# Designing an antibody Fv against a CdiA-CT RNase A domain protein

The target was a bacterial CdiA-CT RNase A domain-containing protein from Myxococcota.

Target sequence: MTGLLHPQVTLAEPAVRLPPGTREAPDGSFVSGRGLRDSTDFIAKELGRRGIATQQIGPYRIRGTEITRFVSEQNTTPWLAIHVLRAGGKTLIFFVARPKA

Starting Fv, numbered sequentially along each chain: VH: EVQLVESGAEVKKPGASVKVSCKASGYTFSSHGIHWVRQAPGQRLEWMGWIGRISSSTKYSQKFQDRVTITRDTSASTAYMELSSLRSEDTAIYYCARVEYAFLLDLFRVNYVYLAYWGQGTLVTVSS VL: QSALTQPASVSGSPGQSITISCTGTSSDVGNLRGVSWFQQHPGKAPKLMLYDVSKRPSGVSSRFSGSKSGNTASLTISGLQAEDEADYYCSSSSSDTPVVFGGGTKLTVL

Structure prediction before any mutation:
């Protein structure tokens, strides 16, 4: 019964600036108009500007999807992690919510 | 508890517009997007469009894109769907529904969206 | 024809198991990613019974189960009860439409 072991998460507000021209999509992602590296660099710079401590994991590939994760090292962020990835010819940014209390 | 409460039933003439409201409670309104779905009498459910949780981003069904406008007022925790140039075939129950997301913790995958919380529906009758 | 095809009706007796199918008929919806199932009683809003093919929301009976094989998803209701009589809709996504509904199936409990 492994399906019940995968937690459901609520997407968090960004709490950081996103690359200019970024649009919200119905799947909860943000679609960047920039390439993967430019978008990743923008997020890293924005985190530095705001003084938000994260552990950067990646870039690496999972099943053909290149991803970088910024895992929050602070319990004060509204999100657990920011994922920046390339899928379907688009650069996507996801904000992973903290588990519900 | 999460609730979506829609505005009351409306009767309209052909050519008019209708604006249905969907007031959300029991959660932080900006944490989830809202979809709009309609159902004509005896007909299937039909997706009309969506508005994002924290932006003015929208996406509309190709069928409705020329006539539908979906908006939100975050200070009132309320989403709106406006359908213009009404015809008799627009007689239907109009539902709002909150977007739910699923994300696998140990692997990245495309998010799955699903509609767990629905408004009670707003009957819009278009008659001459 | 709808991009998601369901039988128009199914029937069963109390205590039996029944299965409702949902078939993606185009390449765009044929992989059935993120299939949901909804129950709708007359005059009521749809109620989510299953999401992501087989996952049950809190409060939904374990009598409702789901599966997928190829381009067909299935909803199975075991131990059929009179209150299960309703319309049932599947949904999935396409490239242009984040929510695509099947045509619905009327379940009659005899």
């Amino acid at each position: 019964m492994t399906g019940l072991l995968h937690p459901q998460v609520t997407l968090a507000e960004p709490a950081v600036r996103l690359p200019p021209g970024t649009r919200e999509a119905p799947d909860g992602s943000f679609v960047s108009g920039r390439g993967l590296r430019d978008s990743t660099d923008f997020i890293a710079k924005e985190l530095g500007r705001r003084g938000i401590a994260t552990q950067q994991i990646g870039p690496y590939r999972i099943r053909g999807t290149e991803i970088t994760r910024f895992v929050s090292e602070q319990n004060t962020t509204p999100w657990l992690a920011i994922h920046v990835l390339r899928a379907g010819g688009k650069t996507l940014i996801f904000f992973v919510a903290r588990p519900k209390a | 508890e999460v609730q979506l409460v829609e505005s009351g039933a409306e009767v309209k003439k052909p050519g008019a517009s209708v604006k249905v409201s969907c007031k959300a409670s029991g959660y932080t309104f900006s944490s989830h997007g809202i979809h709009w779905v309609r159902q004509a009498p005896g007909q299937r459910l039909e997706w009309m469009g969506w508005i994002g949780r924290i932006s003015s981003s929208t996406k509309y069904s190709q069928k409705f894109q020329d006539r539908v406008t979906i908006t939100r007022d975050t200070s009132a925790s309320t989403a709106y769907m406006e359908l213009s140039s009404l015809r008799s075939e627009d007689t239907a129950i109009y539902y709002c529904a909150r977007v739910e997301y699923a994300f696998l913790l140990d692997l990245f995958r495309v998010n799955y969206v699903y509609l767990a919380y629905w408004g009670q529906g707003t009957l819009v009758t278009v008659s001459s | 024809q709808s991009a998601l095809t369901q039988p128009a009706s199914v029937s069963g007796s109390p205590g039996q198991s029944i299965t409702i199918s949902c078939t993606g008929t185009s390449s765009d919806v044929g992989n059935l990613r993120g299939v949901s199932w909804f129950q709708q009683h007359p005059g009521k809003a749809p109620k989510l019974m299953l999401y992501d093919v087989s996952k049950r929301p809190s409060g939904v009976s374990s009598r409702f189960s789901g599966s997928k094989s190829g381009n067909t998803a299935s909803l199975t209701i075991s131990g059929l009860q009179a209150e299960d009589e309703a319309d049932y809709y599947c949904s999935s996504s396409s490239s242009d439409t984040p929510v695509v509904f099947g045509g619905g199936t009327k379940l009659t409990v005899l």

All structures and binding effects described here were computed, not measured.

## Round 1: VH Arg32 and Tyr113

Arginine in place of VH His32, with tyrosine in place of VH Val113, gave a large predicted gain, and this became the working design. In CDR-H3, valine had rested against target Asp27, whereas the broader tyrosine ring covered Pro26 as well. In CDR-H1, arginine only grazed target Thr10, where histidine had packed. The pose shifted, and VH Phe108 gained a backbone hydrogen bond to target His83. Better coverage of the loop was a plausible cause, but neither substitution was tested alone.

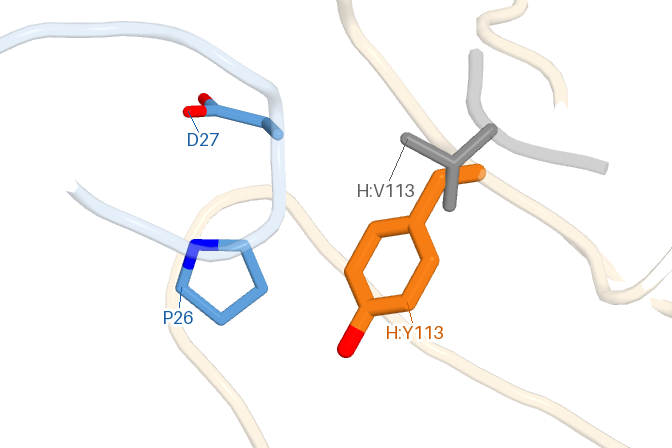
Tyrosine in place of VH Val113 beside target Pro26 and Asp27, with the old side chain gray, the new one orange and the target blue. In every panel, a dashed line is a polar contact in that particular model; the description keeps to bonds found in a majority of the models.

## Round 2: VH Gln108, VL Tyr58 and Trp95

Glutamine in place of VH Phe108, tyrosine in place of VL Ser58 and tryptophan in place of VL Ser95 were predicted to weaken binding greatly. No reliable complex emerged. The CDR-H3 phenylalanine had lain against target Tyr60, Ile62, Ile67, Arg69 and His83, a partly hydrophobic patch probably less suited to glutamine. Tryptophan may also have crowded target Asp27, which VL Ser95 had contacted from CDR-L3.

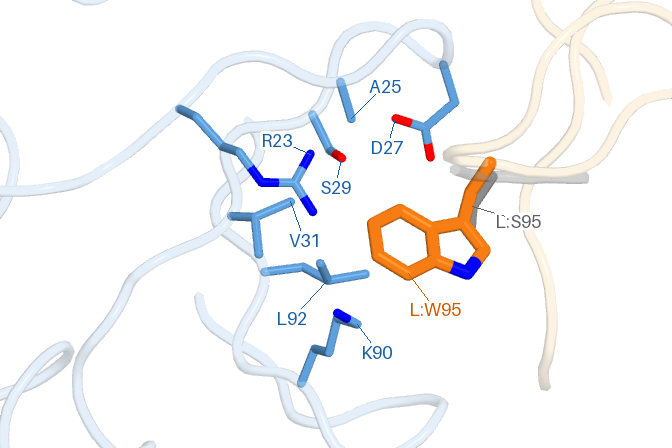
Tryptophan in place of VL Ser95, near target Ala25, Asp27 and Lys90.

## Round 3: VH Lys101 and VL Gly51

With lysine in place of VH Tyr101 and glycine in place of VL Tyr51, the variant scored far below the working design. Its placement was uncertain. In CDR-H3, Tyr101 had spanned target Leu11, Asp27 and Gly28, offering a flat surface that lysine lacks. VL Tyr51 had scarcely reached the target, but glycine there may have destabilized the framework.

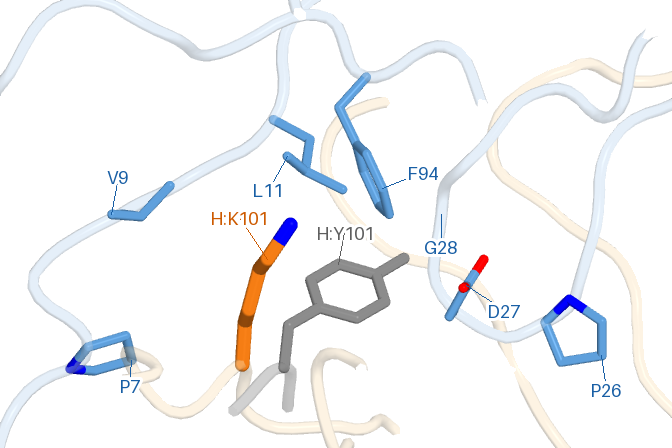
Lysine in place of VH Tyr101, overlaid on the earlier pose near target Leu11, Asp27 and Gly28.

## Round 4: VH Arg55, Phe101 and Thr107

Arginine in place of VH Ser55, phenylalanine in place of VH Tyr101 and threonine in place of VH Leu107 produced a large predicted loss. The complex could not be modelled with confidence. In CDR-H2, Ser55 had hydrogen-bonded to target Glu24 through both backbone and side chain, while Leu107 had packed against target Arg63. With these also changed, the tyrosine hydroxyl could not be singled out.

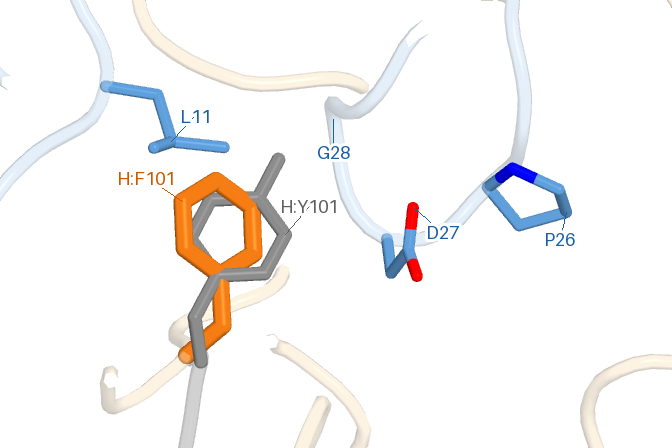
Phenylalanine in place of VH Tyr101, near target Leu11, Asp27 and Gly28.

## Round 5: VH Pro53, Arg57 and Tyr105

Proline in place of VH Arg53, arginine in place of VH Ser57 and tyrosine in place of VH Leu105 were predicted to be very harmful. No dependable pose was found. Arg53 had hydrogen-bonded to target Ala12, Gly28 and Glu24, the last through its own backbone. Proline lacks an amide hydrogen and restricts the backbone, so it may have disrupted CDR-H2. Leu105 had touched target Val9.

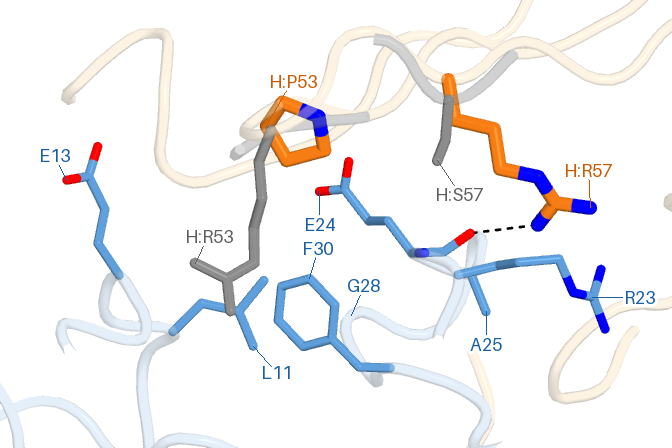
Proline in place of VH Arg53 and arginine in place of VH Ser57, near target Leu11, Glu24 and Gly28.

## Round 6: VH Ser104, Asp111 and VL Ser34

Serine in place of VH Leu104, aspartate in place of VH Asn111 and serine in place of VL Gly34 were predicted to boost binding, and all three entered the working design. None of these positions made steady target contact before or after. Elsewhere, VH Ser57 gained a hydrogen bond to the target Glu24 backbone and VH Glu100 settled against target Gln8, while VH Arg53 lost its bond to target Gly28. The benefit may have come indirectly, through loop shape.

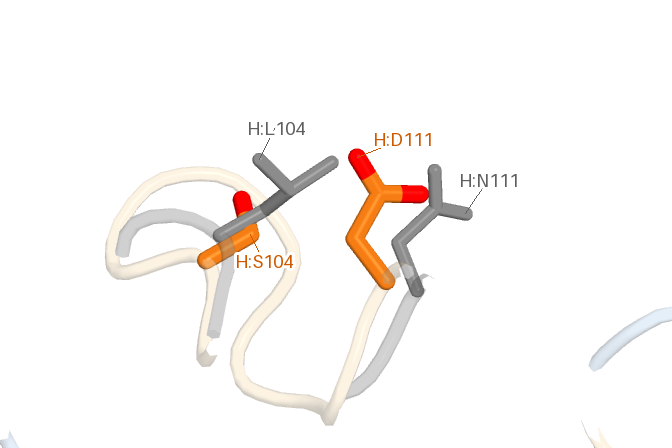
Serine in place of VH Leu104 and aspartate in place of VH Asn111, with no target residue near enough to show.

## Round 7: VH Met31, Ser100 and Met109

A large predicted loss followed from methionine in place of VH Ser31, serine in place of VH Glu100 and methionine in place of VH Arg109. Ser100, probably too short, lost the hydrogen bond to target Gln8. Met109 kept target Leu85 and Phe94 but lost Ala87, and Met31 made no lasting contact. As the pose shifted, VH Ser55 also lost its bonds to target Glu24.

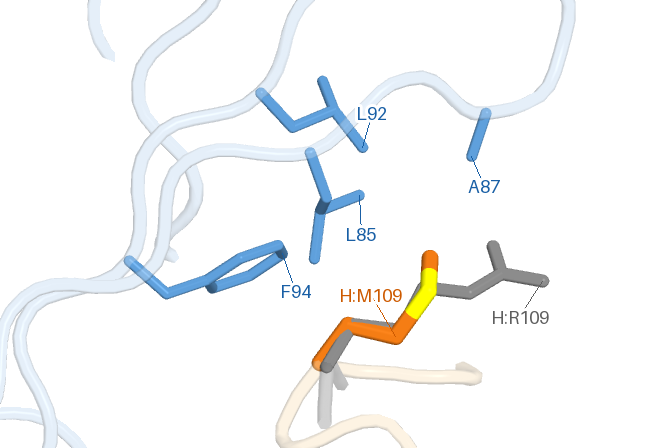
Methionine in place of VH Arg109, near target Leu85, Ala87 and Phe94.

## Round 8: VH Tyr57 and Asn101

Tyrosine in place of VH Ser57, with asparagine in place of VH Tyr101, was predicted to diminish binding sharply. The resulting pose was unreliable. A bulky ring may have fitted poorly where serine had bonded to the target Glu24 backbone, and asparagine offered little surface for target Leu11.

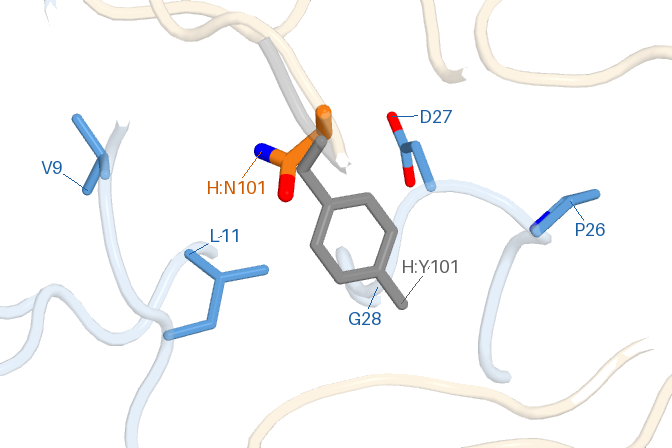
Asparagine in place of VH Tyr101, near target Leu11, Asp27 and Gly28.

## Round 9: VH Lys53 and Met103

The variant with lysine in place of VH Arg53 and methionine in place of VH Phe103 scored far below the working design. Lysine gave up target Leu11 and Ala12 but formed a salt bridge with Glu24 and reached Gly28 and Phe30. Methionine retained phenylalanine's contacts with target Val9, Leu11 and Val96 and added a backbone bond to Val9. Although VH Ser55 lost its backbone bond to target Glu24, the contacts did not clearly explain the result.

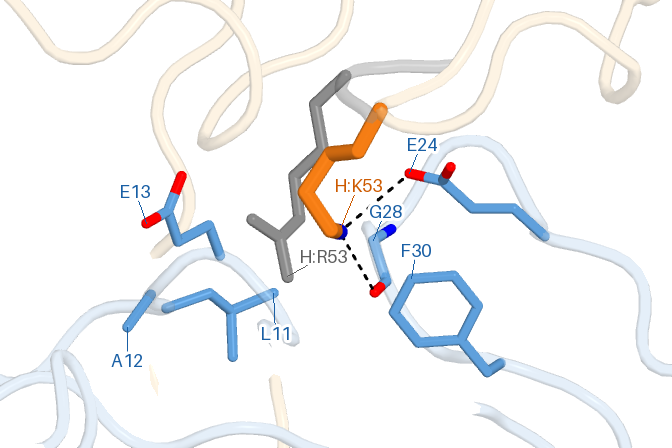
Lysine in place of VH Arg53, near target Leu11, Ala12, Glu24 and Phe30.

## Round 10: VH Thr108 and Pro113

Threonine in place of VH Phe108 and proline in place of VH Tyr113 were predicted to weaken binding severely. Threonine left the patch around target Ile62 and Ile67, merely brushing Thr65. Proline lost target Asp27 and hardly met Pro26. The pose moved, probably because two broad packing surfaces had disappeared together.

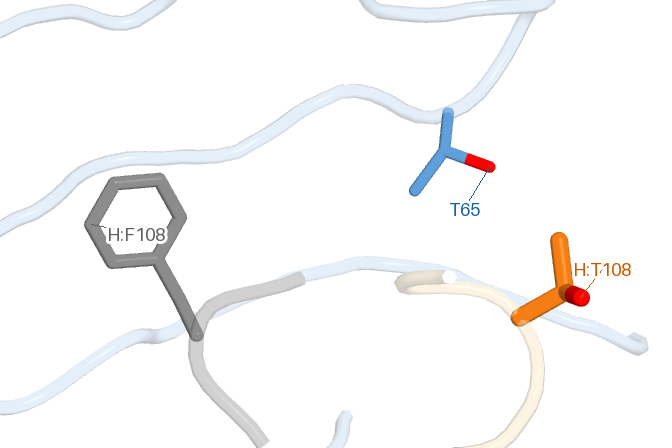
Threonine in place of VH Phe108 near target Thr65, with the earlier binder overlaid on the new pose.

## Round 11: VH Asp108 and VL Met95

Aspartate in place of VH Phe108, with methionine in place of VL Ser95, brought a large predicted loss. In a shifted pose, aspartate formed a salt bridge with target Arg69 and a hydrogen bond to Tyr60. These may not have repaid the cost of burying a charge against target Ile62 and Ile67. Methionine kept the backbone bond to target Asp27 but lost serine's packing there.

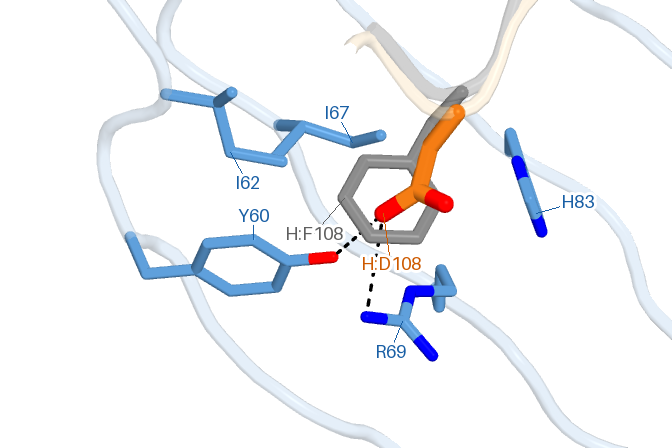
Aspartate in place of VH Phe108, among target Tyr60, Ile62, Ile67, Arg69 and His83.

## Round 12: VH Tyr54, Leu108 and Phe109

Together, tyrosine in place of VH Ile54, leucine in place of VH Phe108 and phenylalanine in place of VH Arg109 were predicted to be harmless, scoring about level with the working design, which was retained. The pose shifted. Tyr54 traded target Glu13 for Leu18 and a bond to the Val16 backbone. Leu108 kept target Ile62 and Ile67 but lost Arg69 and His83, while Phe109 added target Leu92. Hydrophobic side chains apparently suited these patches, although gains may have masked losses.

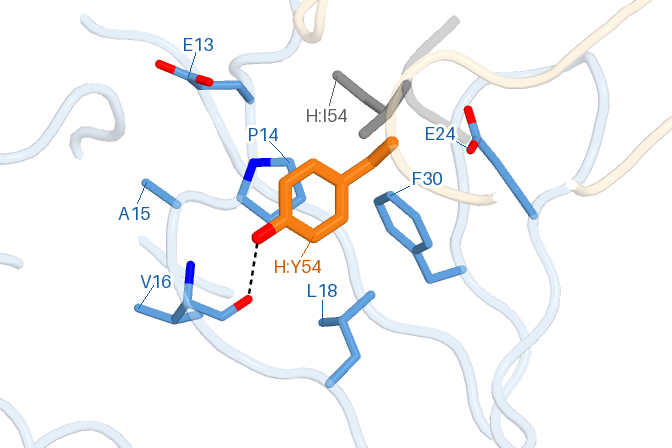
Tyrosine in place of VH Ile54, near target Pro14, Val16, Leu18 and Phe30.

## Round 13: VH Lys31, Leu101 and VL Asn95

Lysine in place of VH Ser31, leucine in place of VH Tyr101 and asparagine in place of VL Ser95 were predicted to be strongly harmful. Leucine held target Leu11 and Asp27 but missed Gly28. Asparagine kept only the backbone bond to target Asp27, and Lys31 remained peripheral. VH Lys59 also lost target Pro26, suggesting a looser fit around this loop.

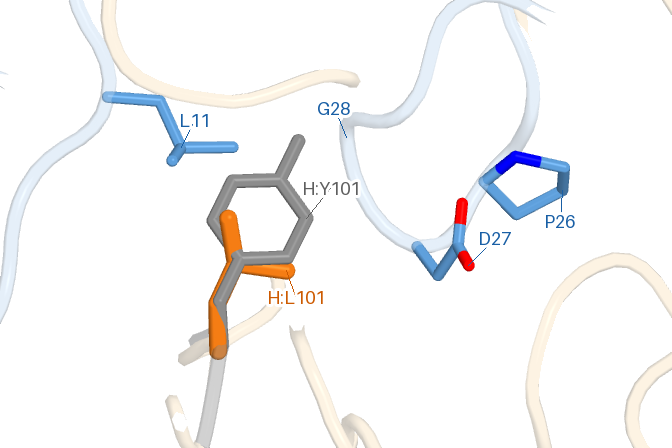
Leucine in place of VH Tyr101, near target Leu11, Asp27 and Gly28.

## Round 14: VH Asp57, Arg108 and Leu110

With aspartate in place of VH Ser57, arginine in place of VH Phe108 and leucine in place of VH Val110, predicted binding diminished greatly. Aspartate added a salt bridge to target Arg23, but the pose changed and CDR-H3 lost much of its packing. Arg108 left the hydrophobic patch, perhaps repelled by target Arg69. Leu110 touched target Thr65, whereas valine had met Leu11, Asp27 and Phe94.

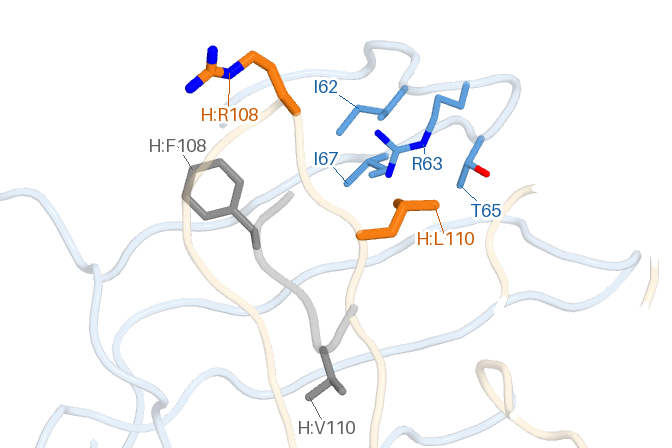
Arginine in place of VH Phe108 and leucine in place of VH Val110 near target Arg63 and Thr65, with the earlier binder overlaid on the new pose.

## Round 15: VH Tyr30 and Ile113

Tyrosine in place of VH Ser30 and isoleucine in place of VH Tyr113 scored far below the working design. Tyr30 packed against target Glu13 without serine's hydrogen bond. Isoleucine, like the original valine, reached target Asp27 but not Pro26. In the altered pose, VH Ile54 and Ser55 lost their backbone bonds to target Glu24, which probably contributed.

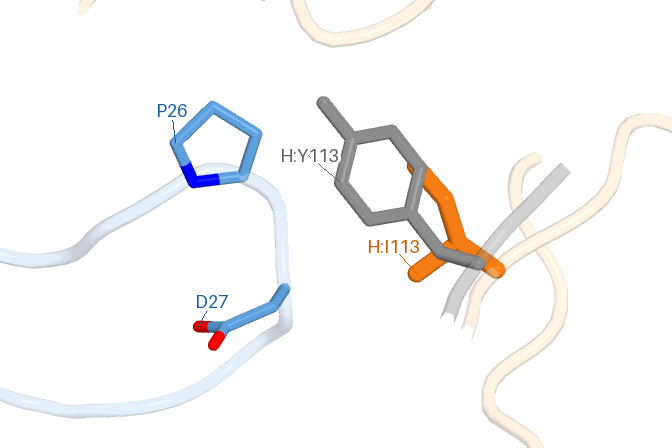
Isoleucine in place of VH Tyr113, beside target Pro26 and Asp27.

## The final design

The best design came from round 6 and carried VH Arg32, Ser104, Asp111 and Tyr113 with VL Ser34. It scored far above the starting Fv, with a confidently predicted interface.

Final sequence: VH: EVQLVESGAEVKKPGASVKVSCKASGYTFSSRGIHWVRQAPGQRLEWMGWIGRISSSTKYSQKFQDRVTITRDTSASTAYMELSSLRSEDTAIYYCARVEYAFSLDLFRVDYYYLAYWGQGTLVTVSS VL: QSALTQPASVSGSPGQSITISCTGTSSDVGNLRSVSWFQQHPGKAPKLMLYDVSKRPSGVSSRFSGSKSGNTASLTISGLQAEDEADYYCSSSSSDTPVVFGGGTKLTVL

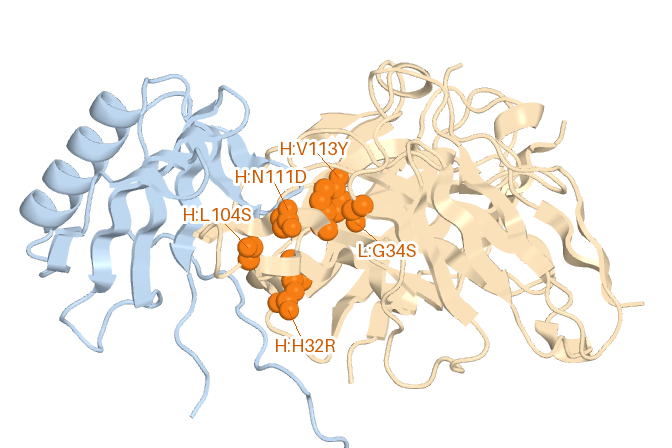
The final complex, with the target pale blue, the binder pale orange and side chains differing from the start as orange spheres.

## What the target wanted

Because substitutions always came in groups, preferences at single positions remained inferences. The predictions favored tyrosines at VH 101 and 113, covering target Leu11 and Pro26 to Gly28, with a small serine at VL 95 beside target Asp27. They favored a hydrophobic residue at VH 108, phenylalanine or possibly leucine, against target Ile62 and Ile67. VH Phe103, Val110 and a large side chain at 109 covered the surface around target Val9, Leu85, Phe94 and Val96.

In CDR-H2, the predictions favored Arg53 and small serines at 55 and 57, preserving hydrogen bonds to target Glu24. VH Ser30, Arg32 and Glu100 supplied further bonds to target Glu13, Thr10 and Gln8.

They disfavored variants with polar or charged residues at VH 108, replacements for either CDR-H3 tyrosine at 101 or 113, or proline at VH 53. New salt bridges did not rescue designs that gave up packing or backbone hydrogen bonds elsewhere.